Side-chain requirements of a minibinder for the collagen XXVII NC1 domain

The target is the fibrillar collagen NC1 domain of zebrafish collagen alpha-1(XXVII) chain A. The site is a beta strand and its flanking loops, addressed by a 68-residue minibinder.

Target sequence: PEILRTLDYLSSLVHSLKNPLGTRDHPARLCRDLHDCRDTLYDGTYWIDPNLGCSSDSIEVMCNFSSGGRTCLRPITTAKLEFSVGRVQMNFLHLLSAGAEQRITIHCLNVTIWSHAPNQPPSQNAVQFHSWIGEVLEPDVLEDTCWQLNGRWQHADFLFRVLDPALLPVVRISNLPKVMPSSRFHLEVGPVCFL

Starting binder: QSFVDFFANLFDDDFDPDRAERRGSFYYFQDDDGQVPLFYYKDGTLYFFMGNADDFDEALAEAREFLQ

Backbone model:
Amino acid sequence: PEILRTLDYLSSLVHSLKNPLGTRDHPARLCRDLHDCRDTLYDGTYWIDPNLGCSSDSIEVMCNFSSGGRTCLRPITTAKLEFSVGRVQMNFLHLLSAGAEQRITIHCLNVTIWSHAPNQPPSQNAVQFHSWIGEVLEPDVLEDTCWQLNGRWQHADFLFRVLDPALLPVVRISNLPKVMPSSRFHLEVGPVCFL
Amino acid sequence: QSFVDFFANLFDDDFDPDRAERRGSFYYFQDDDGQVPLFYYKDGTLYFFMGNADDFDEALAEAREFLQ
């Protein structure tokens, strides 16, 4: 009976190590790994540790299981107020992923962001997006209506889909316009998702 | 700190992130040329709003309505 209890305990321990929970004490390597281990998982926030090292550098991410277990990081922010990801963990996310996506929207009031007319190439003063490695990225422009300059809120919608995950997240945006009174813009930086 | 560093990279060297002020859920400062960047974080998304000092109270009110 003691031998059987010990074997049951060891078997349970081994299953726990092979079946990560996505909690702070038992992080997964990536959201994809959680998907394979549990059949009732819901999209939400989970703990991962891509470098499989010390649990003190685990990070809290969004998992999107309906799209194959995408690992989504909240926008880059300070550790004082918001979730952040260190350089080591980001490097492992880049190494372990097959690609990445990020959406950025710029909402505009009486100011242009990308082009001066519908379906035209970007203007000389169009915003530029700089990759994680410092290169200028070329966005897929899903929609740009900021050229209308009609006193109503408009938007410029940019999608970054990259095969080299080391290019994301976007870390710098240059050529943002200066605004006059009654002109405004606001920037909506979406999460970066690693595939 | 990474949040402040990220937004410092959007502007030139005159942008001093240590001079950022807080007003409710917004962090802001006033740049030369009357530009007033506002920063906030909501539901997994970082927001950045740019307005002008000459109508800052109107800009702030508009930004708060966006949060609704």

Initially, the binder's fourth strand pairs with the backbone of target F185 and L187. Its first helix rests on target T77 and T78, and its second on target R184 and H186. All structures here are computed, and every change in binding is a prediction rather than a measurement. Each candidate is made from, and compared with, the baseline, meaning the best design so far. Mutated residues always belong to the binder.

(1) F3->Y and E62->I alter a ring lying on target T77 and T78 and an acid paired with target R184. Computed binding goes down sharply, and no reliable pose emerges. Losing the salt bridge may contribute, but the two effects cannot be separated.

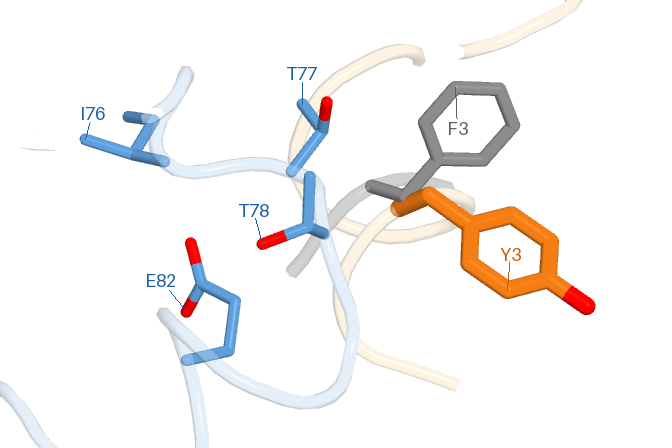
F3->Y beside target I76, T77, T78 and E82, with the old side chain gray, the new one orange and target residues blue. The close-ups each come from a single predicted structure, whose polar contacts are dashed; the discussion ignores those that don't recur across predictions.

(2) S2->P changes a residue grazing target I76 to A79, while Y41->V removes a ring from target P75 and T77. Computed binding holds level, and the baseline stays. P2 rests on target T78 and A79 whereas V41 loses steady contact, so gain and loss may cancel.

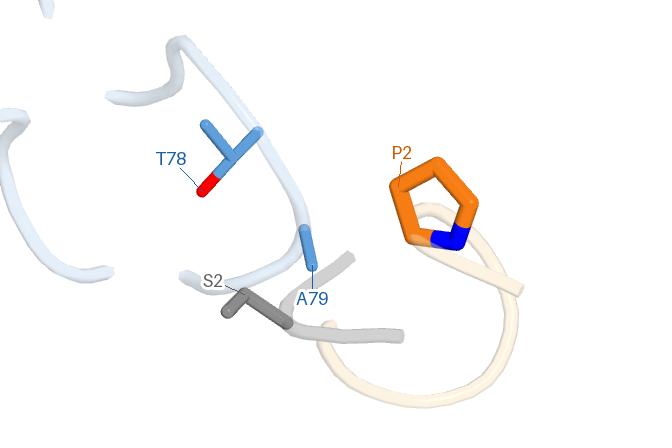
S2->P near target T78 and A79, with the old binder laid onto the new pose.

(3) S2->P returns with L10->F and F66->A. L10 only brushes target R172, I173 and L187, and F66 lies against target H186. The candidate is about as likely to bind, by the model, and is not kept. In a shifted pose, F10 meets target L81, I173 and L187, while binder F48 loses its backbone bond to L187. New hydrophobic packing perhaps offsets poorer strand pairing.

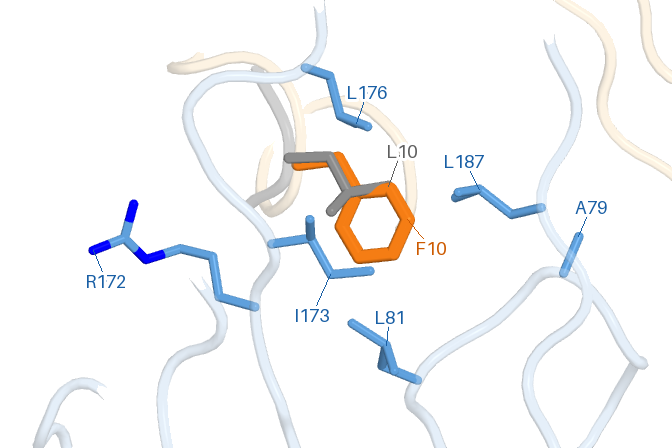
L10->F among target L81, R172, I173 and L187.

(4) S2->A and F66->S replace the serine near target I76 to A79 and the ring on target H186. This candidate is far less likely to bind, by the model, and cannot be placed with confidence. Removing the ring without compensating packing elsewhere could be the cause.

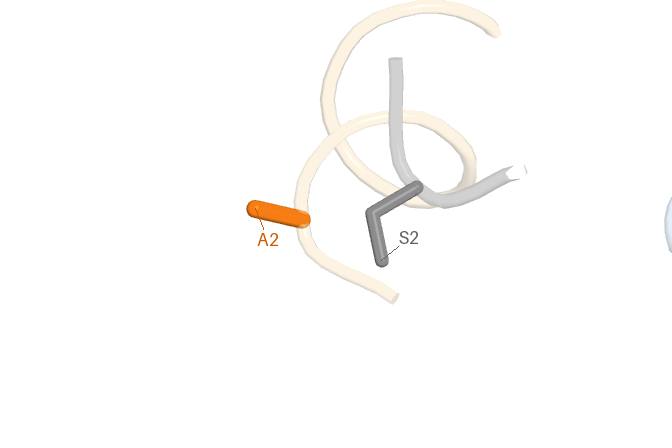
S2->A, with the old binder laid onto the new pose and no target residue near enough to draw.

(5) F6->W, M50->F and D54->E come together. F6 has no steady partner, M50 touches target V179 and F185, and D54 touches target P181. Computed binding goes up, and all three enter the baseline. The pose shifts: W6 reaches target V171, F50 lies on target F185 and L187 with its backbone bond intact, and E54 disengages. The larger aromatics plausibly cover these hydrophobic surfaces better, though neither is tested alone.

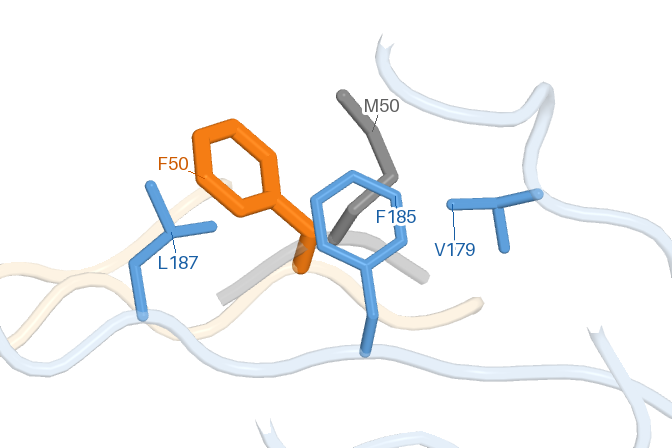
M50->F with target V179, F185 and L187.

(6) F49->K replaces a ring on target H186, and G51->L enlarges a glycine skimming target V179 and R184. Computed binding goes down steeply, leaving no trustworthy pose. Lysine may be a poor substitute for aromatic packing, or leucine may crowd the end of the paired strand.

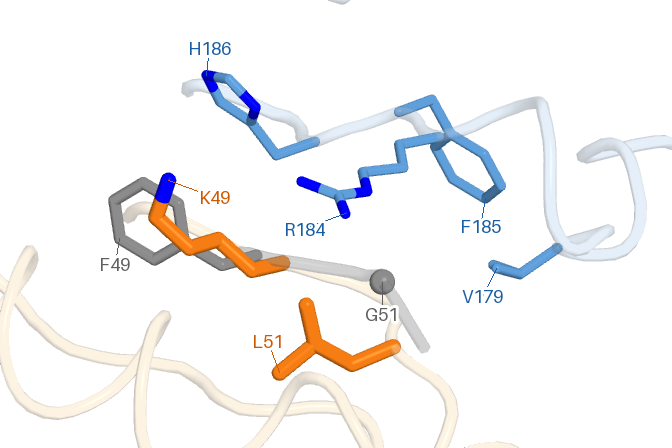
F49->K and G51->L near target V179, R184, F185 and H186.

(7) The mutations are F3->W, Y27->I and L46->Y. In the baseline, F3 contacts target P75, I76 and F83, Y27 contacts target L81, and L46 pairs with the backbone of target V189. Computed binding is essentially unchanged, and none is retained. W3 moves to target L81 and E82, I27 loses contact, and Y46 adds packing on target P75 and V189. Position 46 may tolerate the swap because its backbone bond survives.

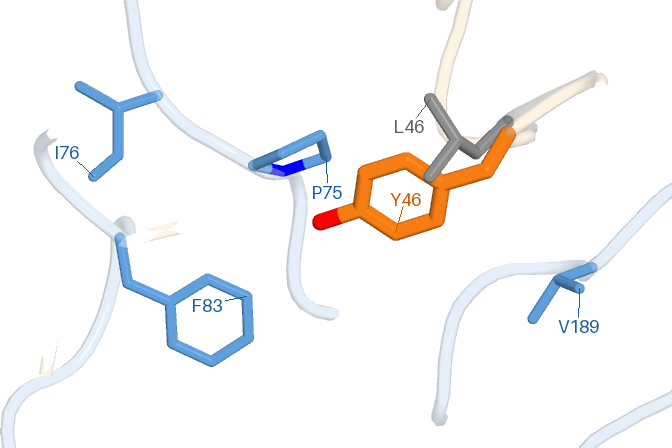
L46->Y with target P75, I76, F83 and V189.

(8) R22->Y, Y41->M and F66->W alter, respectively, a hydrogen bond to the target T78 backbone, packing on target P75 and I76, and packing on target H107, W153 and H186. The result is less likely to bind, by the model. W66 keeps the same partners and M41 touches target P75 and T77, but Y22 makes no lasting contact. The lost bond or the bulk of tryptophan may be responsible.

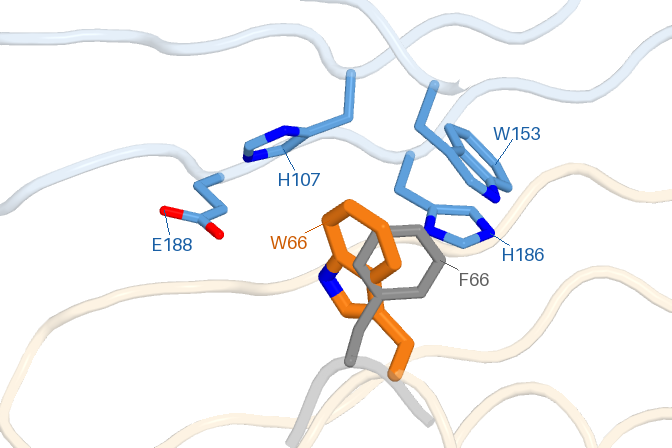
F66->W against target H107, W153, H186 and E188.

(9) F3->L, N9->I and N52->R change the ring on target P75, I76 and F83, an asparagine brushing target V171 and R172, and another bonded to the backbone of target M180 and P181. Computed binding goes down slightly. L3 and I9 find hydrophobic partners, including target F83 and V171 respectively, but R52 only grazes P181, and binder L10 loses its backbone bond to target I173. The new packing may not quite repay the lost hydrogen bonds.

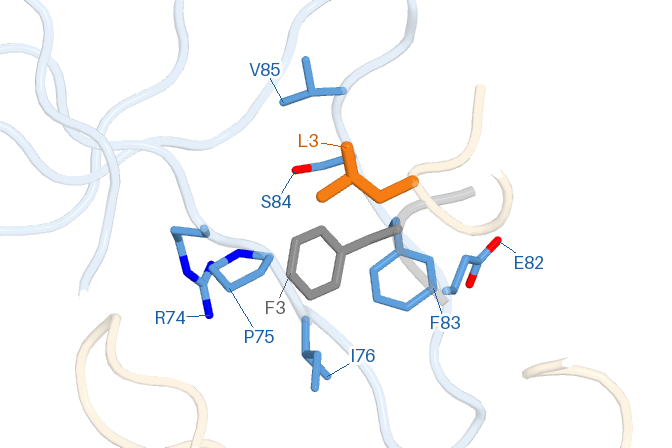
F3->L near target P75, I76, F83 and V85.

(10) Y41->V and F48->S remove one ring from target P75 and I76 and another from target L187 and V189. By the model, this candidate is more likely to bind, and it becomes the baseline. V41 touches target P75 and T77, S48 preserves the backbone bond to L187, and binder D18 and Y27 gain polar contacts with target K80 and T78. Smaller side chains may let the binder settle more closely. Y41->V brings no gain in candidate 2, which hints at a role for S48, although the backgrounds differ.

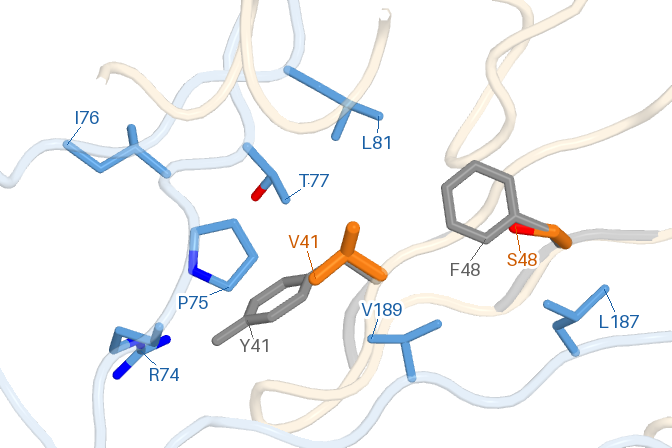
F48->S and Y41->V with target P75, I76, T77, L187 and V189.

(11) N9->E, T45->S and F50->Y affect a light contact with target V171 and R172, packing on target E188 and G190, and the ring on target F185 and L187. Computed binding goes down a long way, and the pose becomes uncertain. One possible cost is burying the tyrosine hydroxyl on a nonpolar patch that accepts methionine and phenylalanine.

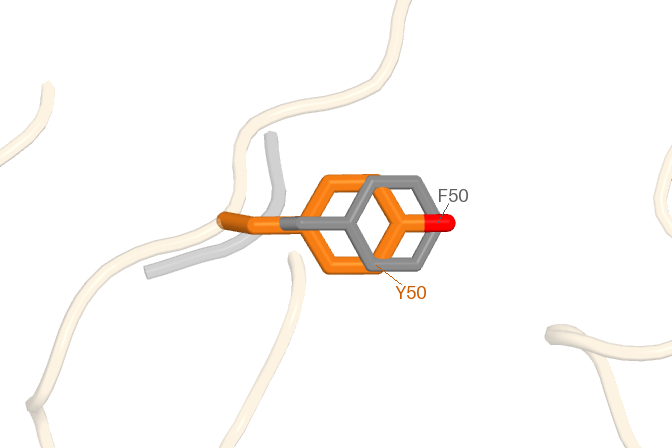
F50->Y, with the old binder superposed on the new pose and no target residue within drawing range.

(12) V4->K, Y27->M and F66->H are combined. V4 skims target E82 and F83, Y27 contacts target T78 and L81, and F66 covers target H107, W153 and H186. The candidate is much less likely to bind, by the model. K4 meets E82, M27 lies on target A79 and L81, and H66 trades its packing for a hydrogen bond to target E188. Binder L10 also loses its bond to target I173. As with serine, a polar residue may suit position 66 poorly.

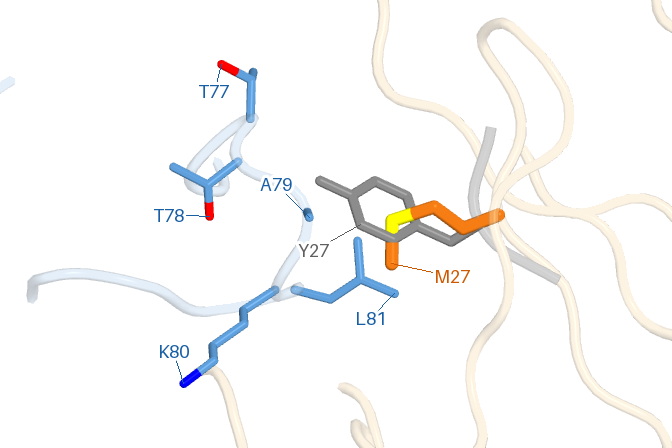
Y27->M beside the target loop from T77 to L81.

(13) S2->P changes a residue now without a steady partner, and N52->K one that bonds to the target M180 backbone and touches target P181. Computed binding scarcely moves, so the baseline stands. P2 finds target F83, and K52 lies along target V179 and M180. Added packing may make up for the missing hydrogen bond.

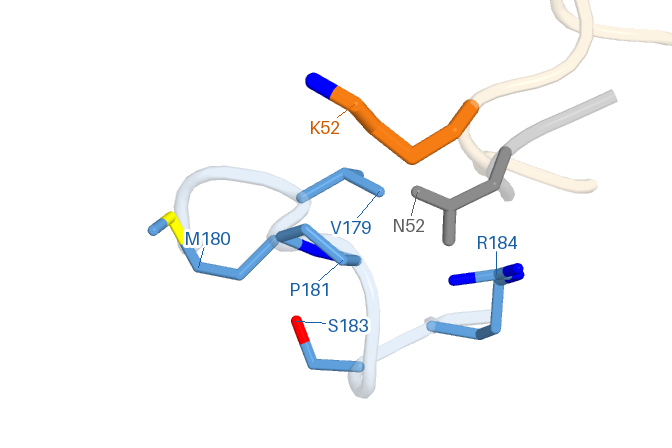
N52->K with target V179, M180, P181, S183 and R184.

(14) W6->F removes an indole that bonds to the target V170 backbone and rests on target V171 and V189, while F39->V shrinks a ring grazing target L81. Computed binding goes down. F6 still packs in the same region and V39 touches L81, but phenylalanine cannot donate the hydrogen bond. Together with candidate 5, this suggests a preference for tryptophan.

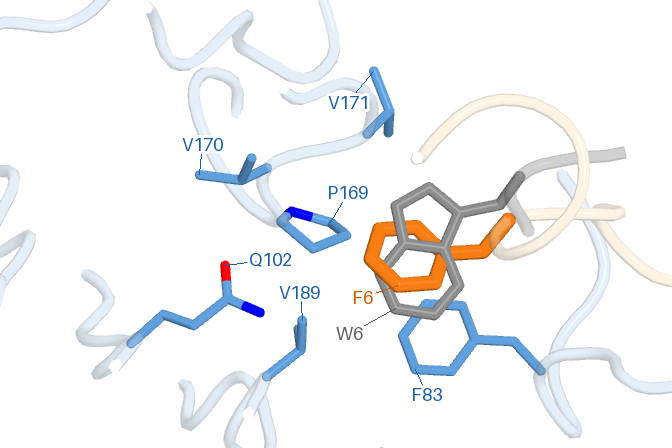
W6->F among target F83, V170, V171 and V189.

(15) D13->L and A63->L change two residues with no steady target contact. Computed binding goes up, and both are carried forward. L13 still has no partner and L63 merely brushes target H186, so their own contacts do not explain the gain. The effect may be indirect, since binder Y40 now bonds to H186 and binder L10 extends onto target V170 and V189.

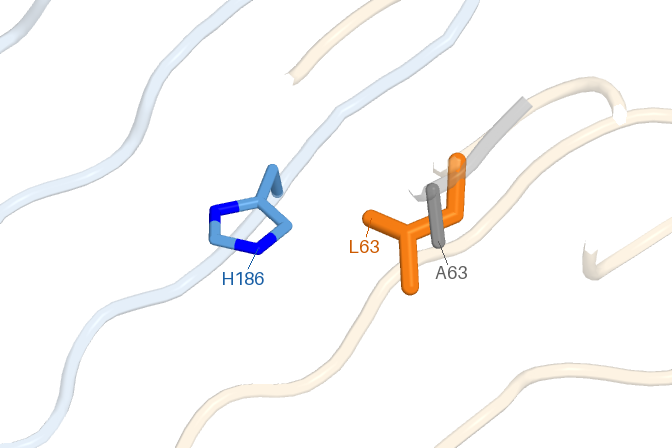
A63->L beside target H186.

(16) Q1->N accompanies N52->K. Q1 lightly touches target F83, whereas N52 now bonds to the backbone of target M180, P181 and S183. By the model, the candidate is far less likely to bind. N1 has no steady partner, and K52 is left with packing on target V179 and a backbone bond to target R184. Asparagine is more fully engaged than it is before candidate 13, which may explain why replacing it now costs more.

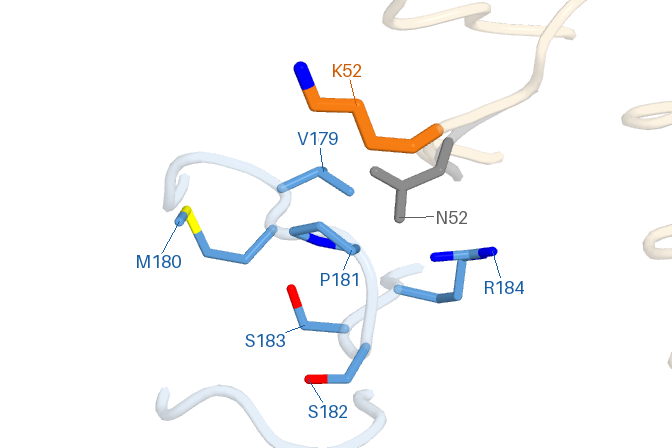
N52->K along target V179 to R184.

(17) S2->M changes an unengaged serine, and G44->W a glycine loosely bordering target M62, L73, P191 and their neighbors. Computed binding stays about the same, and neither is adopted. M2 reaches target R87, and W44 spreads over a patch including M62, L73 and P191. Contacts lost by binder F11, T45 and N52 may cancel the benefit.

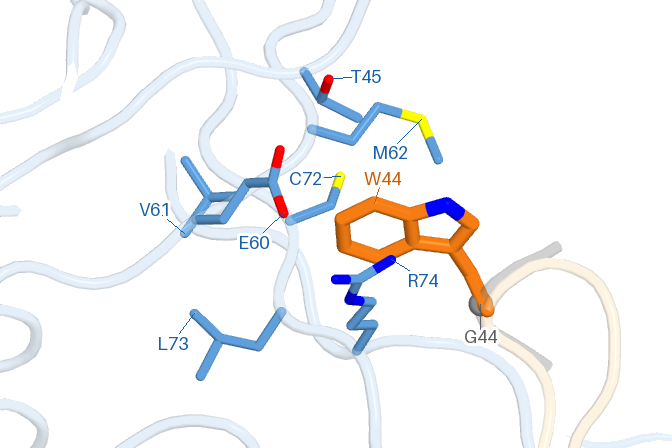
G44->W near target T45, V61, M62, L73 and R74.

(18) S2->A and N52->K replace the free serine and the asparagine bonded to target M180, P181 and S183. Computed binding goes down heavily. A2 pairs with the backbone of target V85, but K52 touches only target V179, and binder L10 loses its bond to target I173. Gains at the binder's N-terminus apparently cannot replace these anchors.

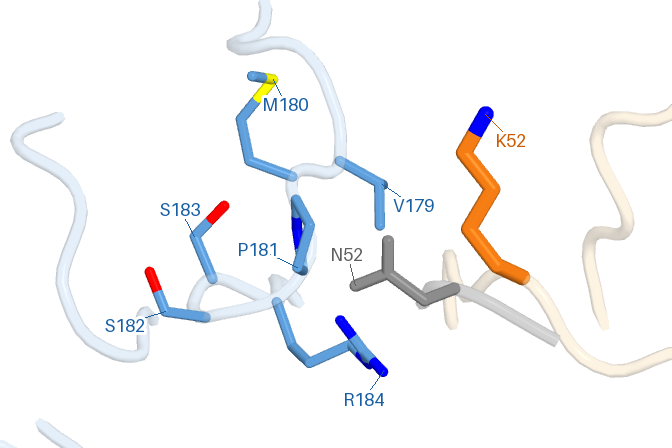
N52->K beside target V179, M180, P181 and S183.

(19) Y40->F removes the hydroxyl from a tyrosine bonded to target H186, and N52->K again replaces the partner of target M180, P181 and S183. This candidate is much less likely to bind, by the model. F40 loses contact, and K52 touches target V179 and R184 without restoring the loop bonds. Both mutations may matter, but N52->K is common to every large drop from this baseline.

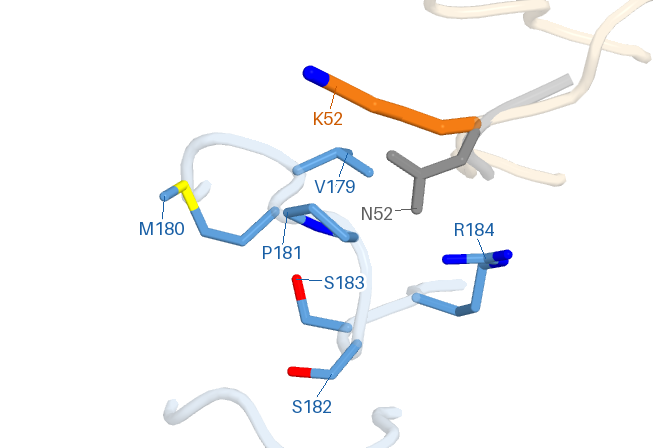
N52->K facing target V179, P181, S183 and R184.

The best design overall is candidate 15, which carries F6->W, D13->L, Y41->V, F48->S, M50->F, D54->E and A63->L. It is far more likely to bind than the starting design, by the model, although confidence in its predicted interface is only moderate.

Final binder: QSFVDWFANLFDLDFDPDRAERRGSFYYFQDDDGQVPLFYVKDGTLYSFFGNAEDFDEALAELREFLQ

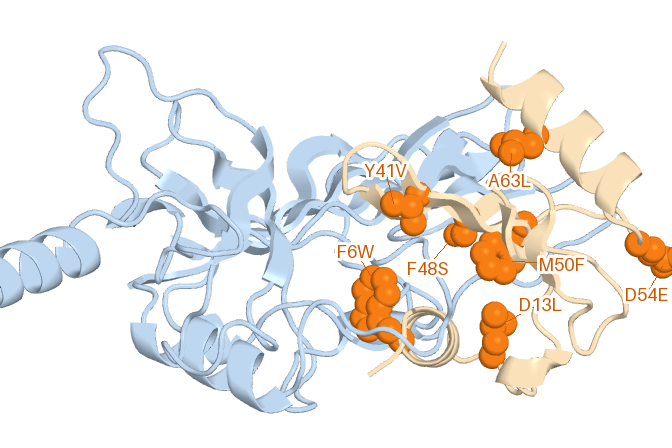
The final complex, with the target pale blue, the binder pale orange and side chains that differ from the start as orange spheres.

The predictions favor a binder that extends the target's sheet, with binder positions 46, 48 and 50 pairing with the backbone of target V189, L187 and F185. Small side chains suffice at 41 and 48. Nonpolar rings are favored at 50, over target F185 and L187, and at 49 and 66, against target W153 and H186. In the first helix, the favored pattern is tryptophan at 6 and hydrophobic residues at 10 and 11, with binder L10 paired to the target I173 backbone.

Around this core, the favored design places specific polar groups: asparagine at 52 for the target backbone between M180 and S183, tyrosines at 27 and 40 for target T77, T78 and H186, and acids at 12 and 62 for target R172 and R184. The predictions argue against long basic side chains at 52 once its hydrogen bonds are fully formed, against polar replacements at 49, 50 and 66, and against peripheral packing gained at the expense of backbone bonds. Because every candidate combines mutations, each of these preferences remains an inference.